Scientist: The site on this BolA family protein from Halobacteria combines hydrophobic side chains, acidic groups and the exposed backbone of a strand. How does a helical minibinder cover such a surface and make up for the water it displaces?

The target sequence is MDSAEVEAQIESEIPDATATVSLPRTPDENHEDSHFAAVIVSPAFENKSLVEQHELVYDALGDAMTTEIHALEMKTYTPDEYDQTASVE

The starting binder is NPGERAIRERKLLVKKATLLIKAYRKAKKILKKDDNQRQLDTVKADLMKAIKNNDLFKFLVVGQLMRTFLKNLMTEKEYAGIADLFAKFLQ

Structure prediction before any mutation:
Amino acid sequence: MDSAEVEAQIESEIPDATATVSLPRTPDENHEDSHFAAVIVSPAFENKSLVEQHELVYDALGDAMTTEIHALEMKTYTPDEYDQTASVE
Amino acid sequence: NPGERAIRERKLLVKKATLLIKAYRKAKKILKKDDNQRQLDTVKADLMKAIKNNDLFKFLVVGQLMRTFLKNLMTEKEYAGIADLFAKFLQ
């Protein structure tokens, strides 16, 4: 499973989500490293705790979390939160 | 042999559970806000439920959730104190 497939899976399962998935900053990016970093923005995260937001992502990825993805780095945002990281810091 | 597989899976689960409970205890001392404490306790409860049910798949997913949750809340310096525990959990 590559980064684009992880993006597509997240975006297909979470409403109005934008997922940006990359490999972590590791020296070896060959097929032996299924360690991904994800930034996900969606209104589905509104009024949810951080745990609940992460649960939505893990639910969206389903069985891939134990068969295709070795580890996932994750940051979740509502659209308003994401806009604030760009303008307020 | 299904019986042997179940024993091996249980041993793996218990070994990894020790790592996660240690990480939980360390993080509990670091997190200051009551809401973050309550969220961490929710994750720990889900972890304990997966252990009780011998559900390796759910245990591994909840363990990864604990990792990403804590990594988002803790500074790099704070997380460095538990990073090895999660690295071993992921092995």

Colleague: We can compare variants, each made from the running best. All structures and binding outcomes here are computed estimates, and none has been measured.

Scientist: Rate Q37K/F57K against the start: does it help, hurt or do neither?

Colleague: It is predicted to help greatly, and becomes the running best. Binder position 37, in helix 2, has no steady target contact either way. In helix 3, K57 rests against the target's T66, as F57 does. Nearby, a hydrogen bond to the target's L72 backbone passes from the binder's R67 to its Q64. Added positive charge may suit this acidic target, but neither change can be credited alone.

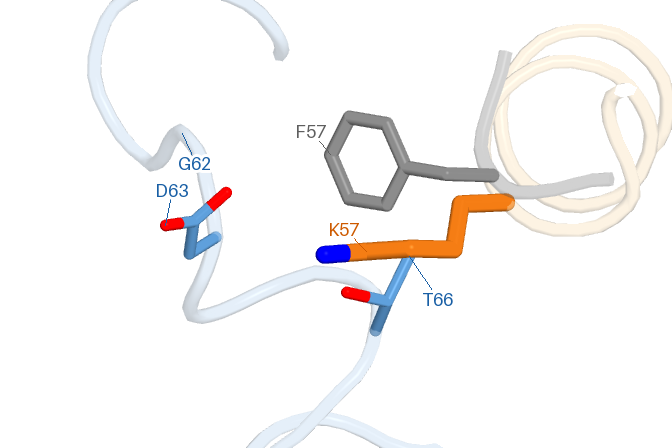
F57K is shown near the target's G62, D63 and T66, with the old side chain gray, the new one orange and target residues blue. These views use one predicted model apiece and draw its polar contacts as dashes; only those that persist from model to model count as bonds in the text.

Scientist: I need a binder at least as good as the running best. Does Q39N clear that bar?

Colleague: No, it is predicted to fall far short. Q39, in binder helix 2, hydrogen-bonds to the backbone of the target's L50 and V51. With asparagine, no reliable complex emerges. The amide is the same, but a side chain one carbon shorter probably cannot reach.

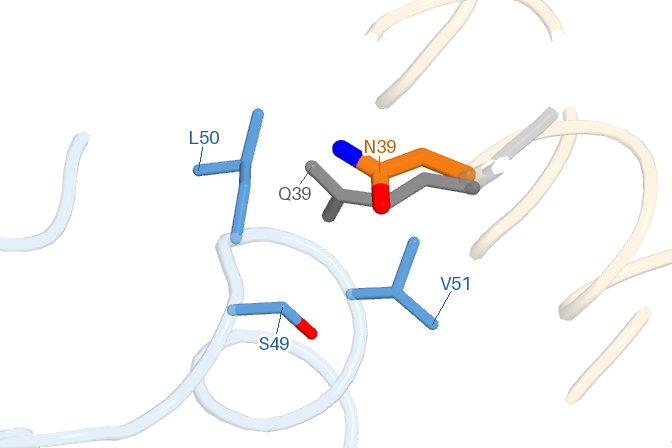
Q39N is shown with the target's S49, L50 and V51.

Scientist: Does D46K represent an improvement in binding?

Colleague: Yes, a predicted improvement, and it is carried forward with Q37K/F57K. In binder helix 2, D46 puts a negative charge beside the target's E55. Lysine instead lies against E55 and forms a salt bridge, apparently turning repulsion into attraction.

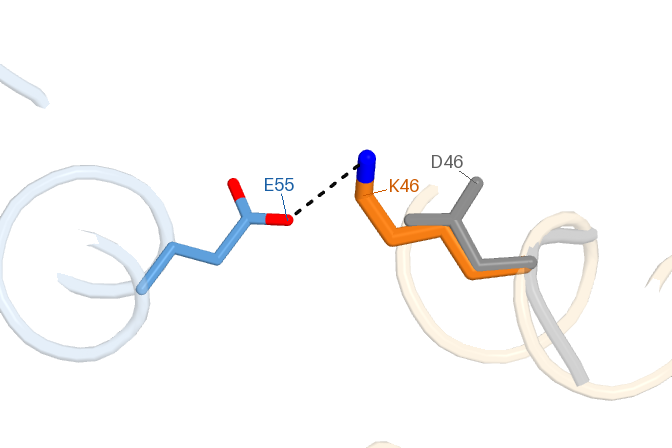
D46K is shown with the target's E55.

Scientist: After Q39Y/V43M, does binding go down?

Colleague: Yes, predicted binding drops sharply. The binder's Q39 and V43 both sit against the target's V51, and the variant cannot be placed with confidence. Larger side chains may crowd that spot, and tyrosine lacks glutamine's amide, but the two effects cannot be separated.

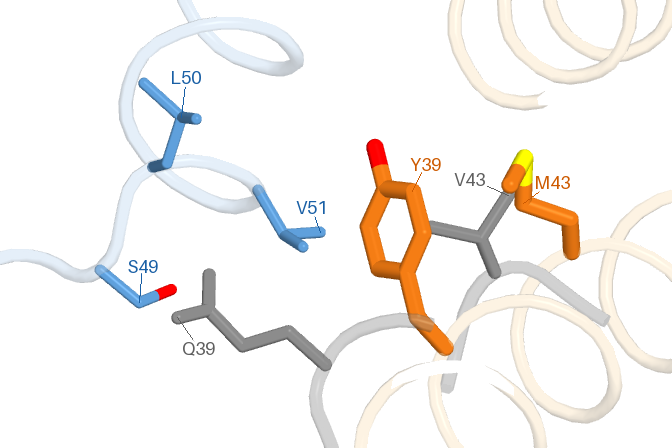
Q39Y/V43M is shown with the target's S49, L50 and V51.

Scientist: Tell me plainly whether R67E helps or harms.

Colleague: It harms predicted binding. R67, in binder helix 3, forms a salt bridge with the target's E73. Glutamate replaces that pair with two neighboring negative charges, which presumably repel.

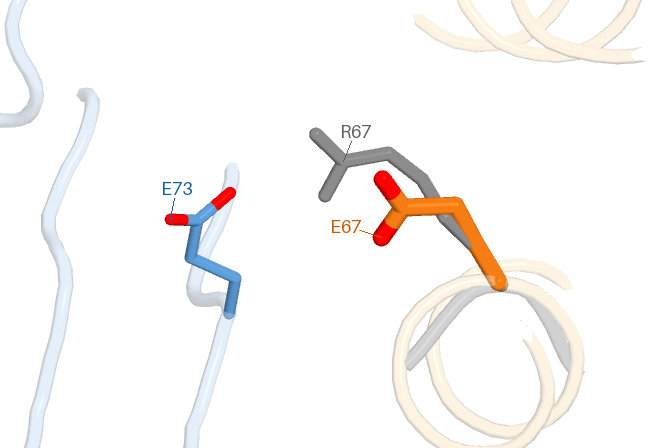
R67E is shown with the target's E73.

Scientist: How does Q64M/N72L stack up against the running best?

Colleague: Far behind it, as modelled. In binder helix 3, Q64 hydrogen-bonds to the target backbone at H70 and L72, and N72 does so at M74. The replacements find other contacts, methionine with the target's M65 and T66 and leucine with its L50, but neither side chain can make those bonds. That loss probably matters, though each change's share is unknown.

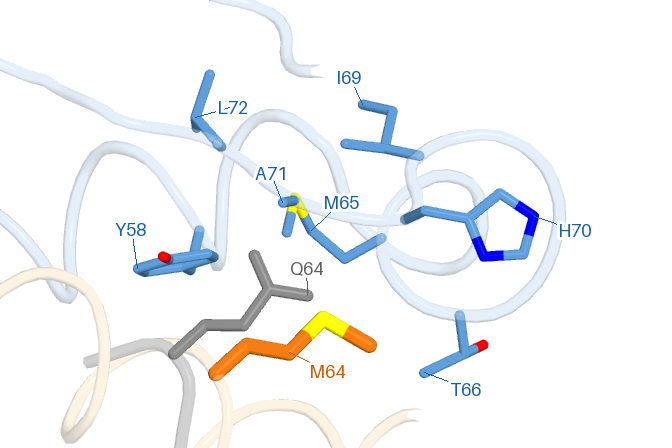
Q64M is shown with target residues including M65, T66, H70 and L72.

Scientist: Rate Q64N: helpful, harmful or neutral?

Colleague: Harmful, by prediction. Asparagine still touches the target's Y58 but loses A71 and the bonds to H70 and L72, even though the binder's R67 picks up L72. The shorter amide seems to lack the reach.

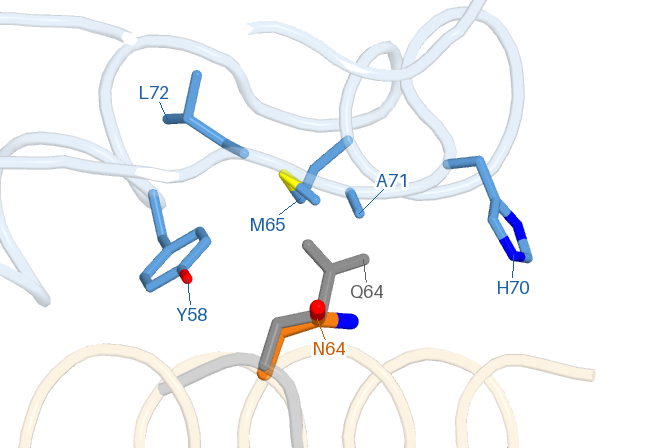
Q64N is shown with the target's Y58, H70, A71 and L72.

Scientist: Is K57Y/T68L at least as good as the running best?

Colleague: No, its computed binding falls far short. The binder's K57 touches the target's T66, while T68 in helix 3 nestles against the target's H54, Y58 and E73 and hydrogen-bonds to its M74 backbone. The variant has no dependable bound arrangement. Leucine's extra bulk and missing hydroxyl could be responsible, but tyrosine may contribute.

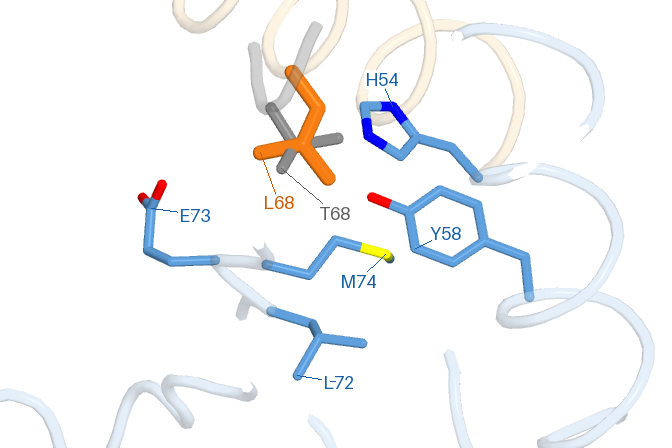
T68L is shown with the target's H54, Y58, E73 and M74.

Scientist: Is A87R an improvement?

Colleague: No, predicted binding is about the same, so the running best stays. Neither alanine nor arginine at this spot in binder helix 4 keeps a contact with the target. Extra positive charge does not seem to help everywhere.

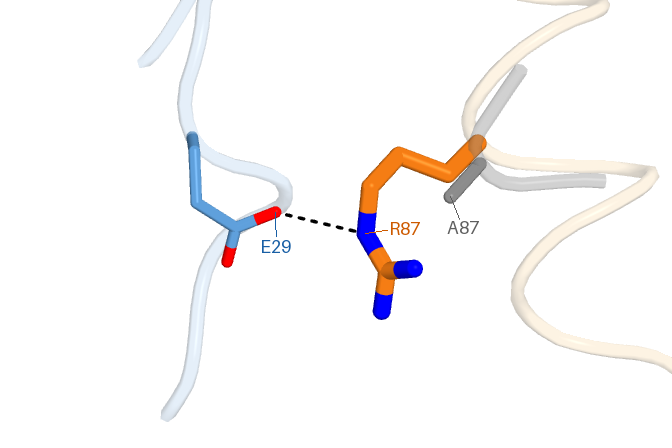
A87R is shown with the target's E29.

Scientist: Does binding fall with Q64W?

Colleague: Yes, it is expected to fall steeply. Tryptophan lies against the target's Y58, M65 and T66, but gives up glutamine's bonds to H70 and L72. A larger hydrophobic surface appears to be a poor substitute for them.

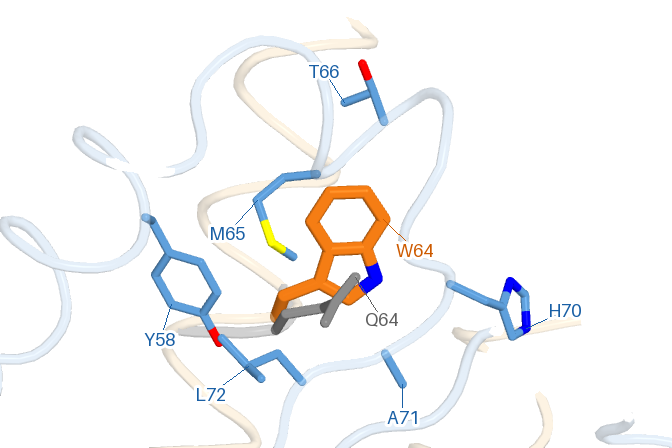
Q64W is shown with the target's Y58, M65, T66, H70 and L72.

Scientist: Put plainly, does P2I help or harm?

Colleague: Neither, really, in the prediction, and it is not kept. Position 2, in binder helix 1, is away from the target with either proline or isoleucine.

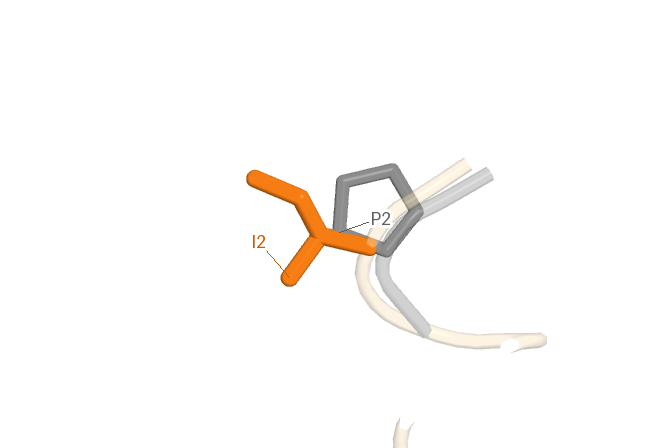
P2I is shown with no target residue close enough to draw.

Scientist: Where does T68K stand against the running best?

Colleague: Far behind in predicted binding, with no trustworthy placement on the target. Threonine fits against the target's H54 and Y58 while bonding to its strand. A long, charged lysine is probably hard to accommodate there.

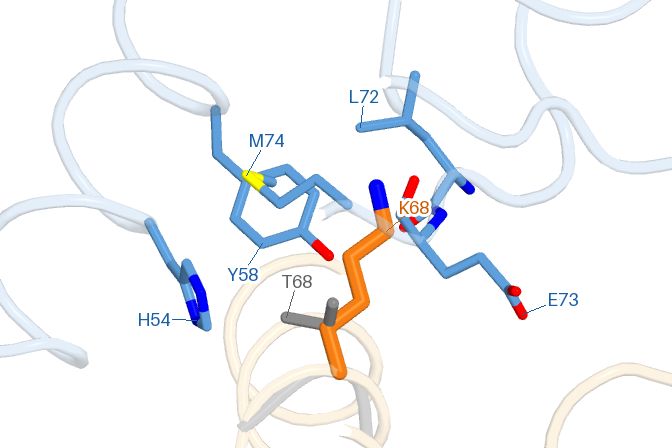
T68K is laid onto the earlier design's pose, beside the target's H54, Y58, E73 and M74.

Scientist: How would you rate K46A/Q91I: does it help, hurt or do nothing?

Colleague: It is predicted to hurt badly. Alanine removes the salt bridge to the target's E55, while binder position 91, at the chain's end, has no lasting contact before or after. The lost bridge is the likelier cause, given D46K, but it may not explain so large a drop, and Q91I cannot be excluded.

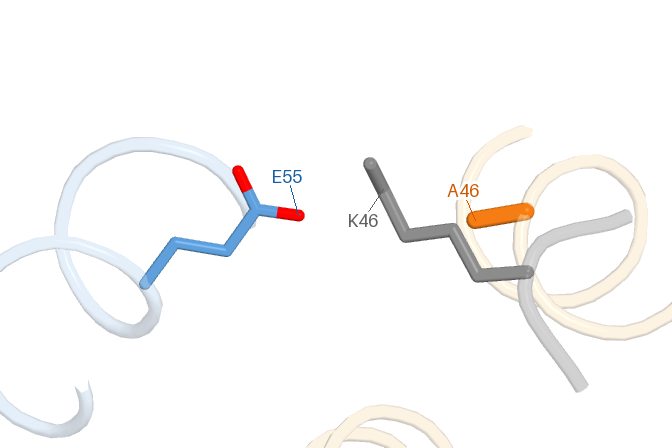
K46A is shown with the target's E55.

Scientist: Does Q64S meet the bar set by the running best?

Colleague: No, the prediction puts it far below. Serine stays against the target's Y58 but makes neither bond to H70 or L72. Being polar is apparently not enough when the side chain is this short.

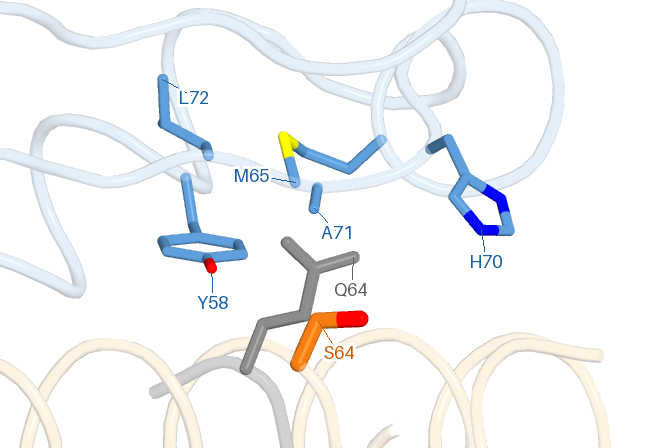
Q64S is shown with the target's Y58, H70, A71 and L72.

Scientist: Does L65H/T68N improve binding?

Colleague: No, it is a large predicted regression. L65, in binder helix 3, covers the target's V51, H54, E55 and Y58. The variant is modelled in a different pose, with its H65 near the target's T18 and T20 and its N68 bonded to the target's Y82. Those new contacts suggest that the pair no longer fits the original site, without showing which change is responsible.

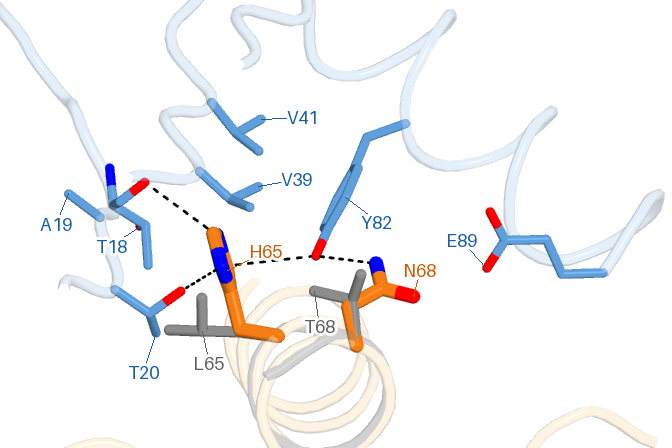
L65H/T68N is shown near the target's T18, T20 and Y82, with the old binder laid onto the new pose.

Scientist: With Q64V, does binding weaken?

Colleague: Yes, computed binding weakens greatly. Of glutamine's contacts, valine retains only the packing against the target's Y58. Its short, nonpolar side chain offers the target backbone no hydrogen bond, which likely accounts for the loss.

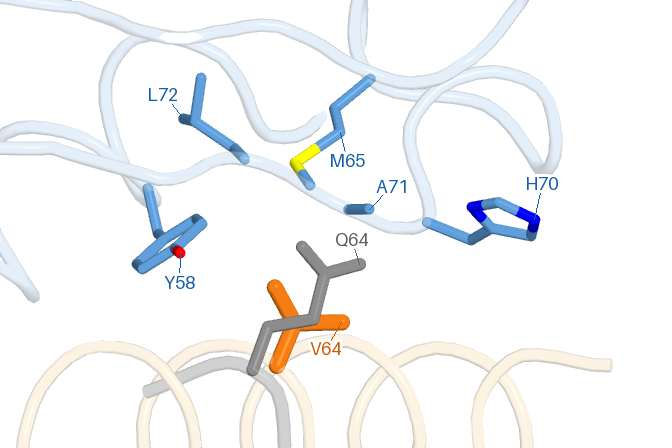
Q64V is shown with the target's Y58, H70, A71 and L72.

Scientist: Give me a plain answer on Q64T/T68S: help or harm?

Colleague: Considerable harm is predicted. The binder's S68 keeps the bond to the target's M74 and adds one to H54, but loses threonine's packing. The binder's T64 misses the target's H70 and L72. That echoes the other Q64 replacements, although serine's own effect is not isolated.

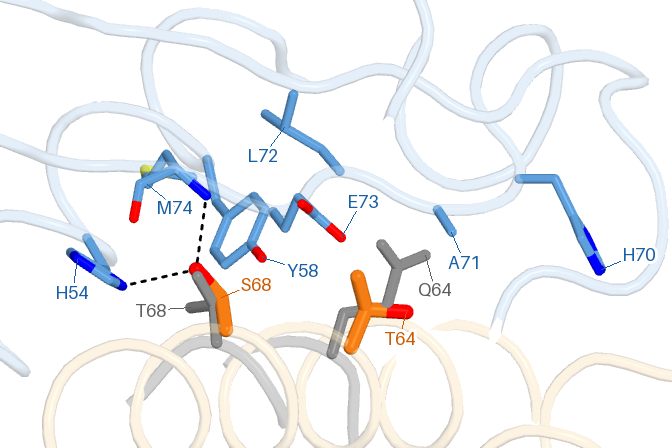
Q64T/T68S is shown with the target's H54, Y58, H70, L72 and M74.

Scientist: How does A6K/Q64N compare with the running best?

Colleague: It is predicted to trail it, as Q64N alone does. Position 6, in binder helix 1, makes no stable target contact with either residue, and N64 again lacks the bonds to the target's H70 and L72. The added lysine brings no evident rescue.

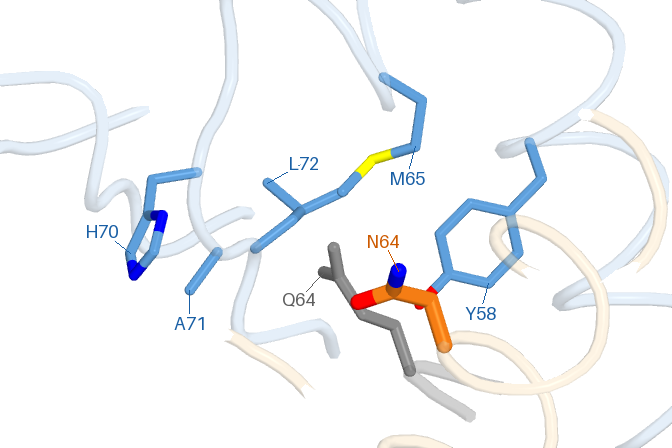
Q64N is shown with the target's Y58, M65, H70 and L72.

Scientist: Which design is best overall?

Colleague: The one carrying Q37K/D46K/F57K. It is predicted to bind far better than the start, with a confidently modelled interface.

Its sequence is NPGERAIRERKLLVKKATLLIKAYRKAKKILKKDDNKRQLDTVKAKLMKAIKNNDLKKFLVVGQLMRTFLKNLMTEKEYAGIADLFAKFLQ

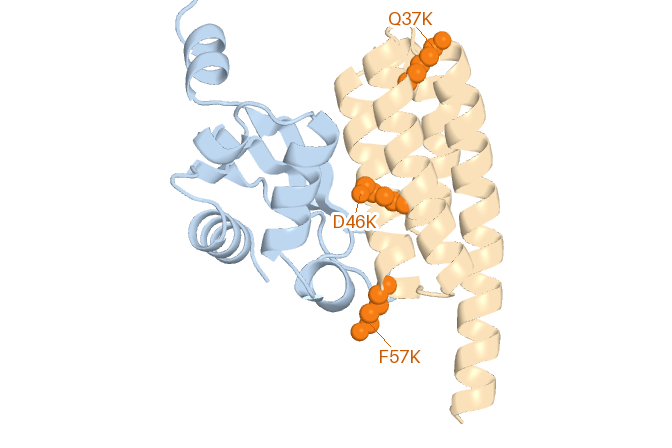
The final complex is shown with the target pale blue, the binder pale orange and the Q37K/D46K/F57K side chains as orange spheres.

Scientist: So what does this target want from a binder?

Colleague: The predictions favor polar side chains of the right length to meet its backbone: binder Q39 for the target's L50 and V51, Q64 for its H70 and L72, and compact T68 for its M74. They also favor positive charges opposite its glutamates, K46 facing E55 and R67 facing E73. Binder K37 and K57 are supported only as a pair.

In the modelled complex, the binder's V43, V61, L65, F69 and L73 give hydrophobic cover to the target's L50, V51 and Y58, while binder K71 and N72 engage the strand, though none of these is varied alone. The predictions argue against shortening either glutamine, trading Q64's hydrogen bonds for hydrophobic bulk, putting a long charged residue at 68, or setting an acid opposite the target's E55 or E73.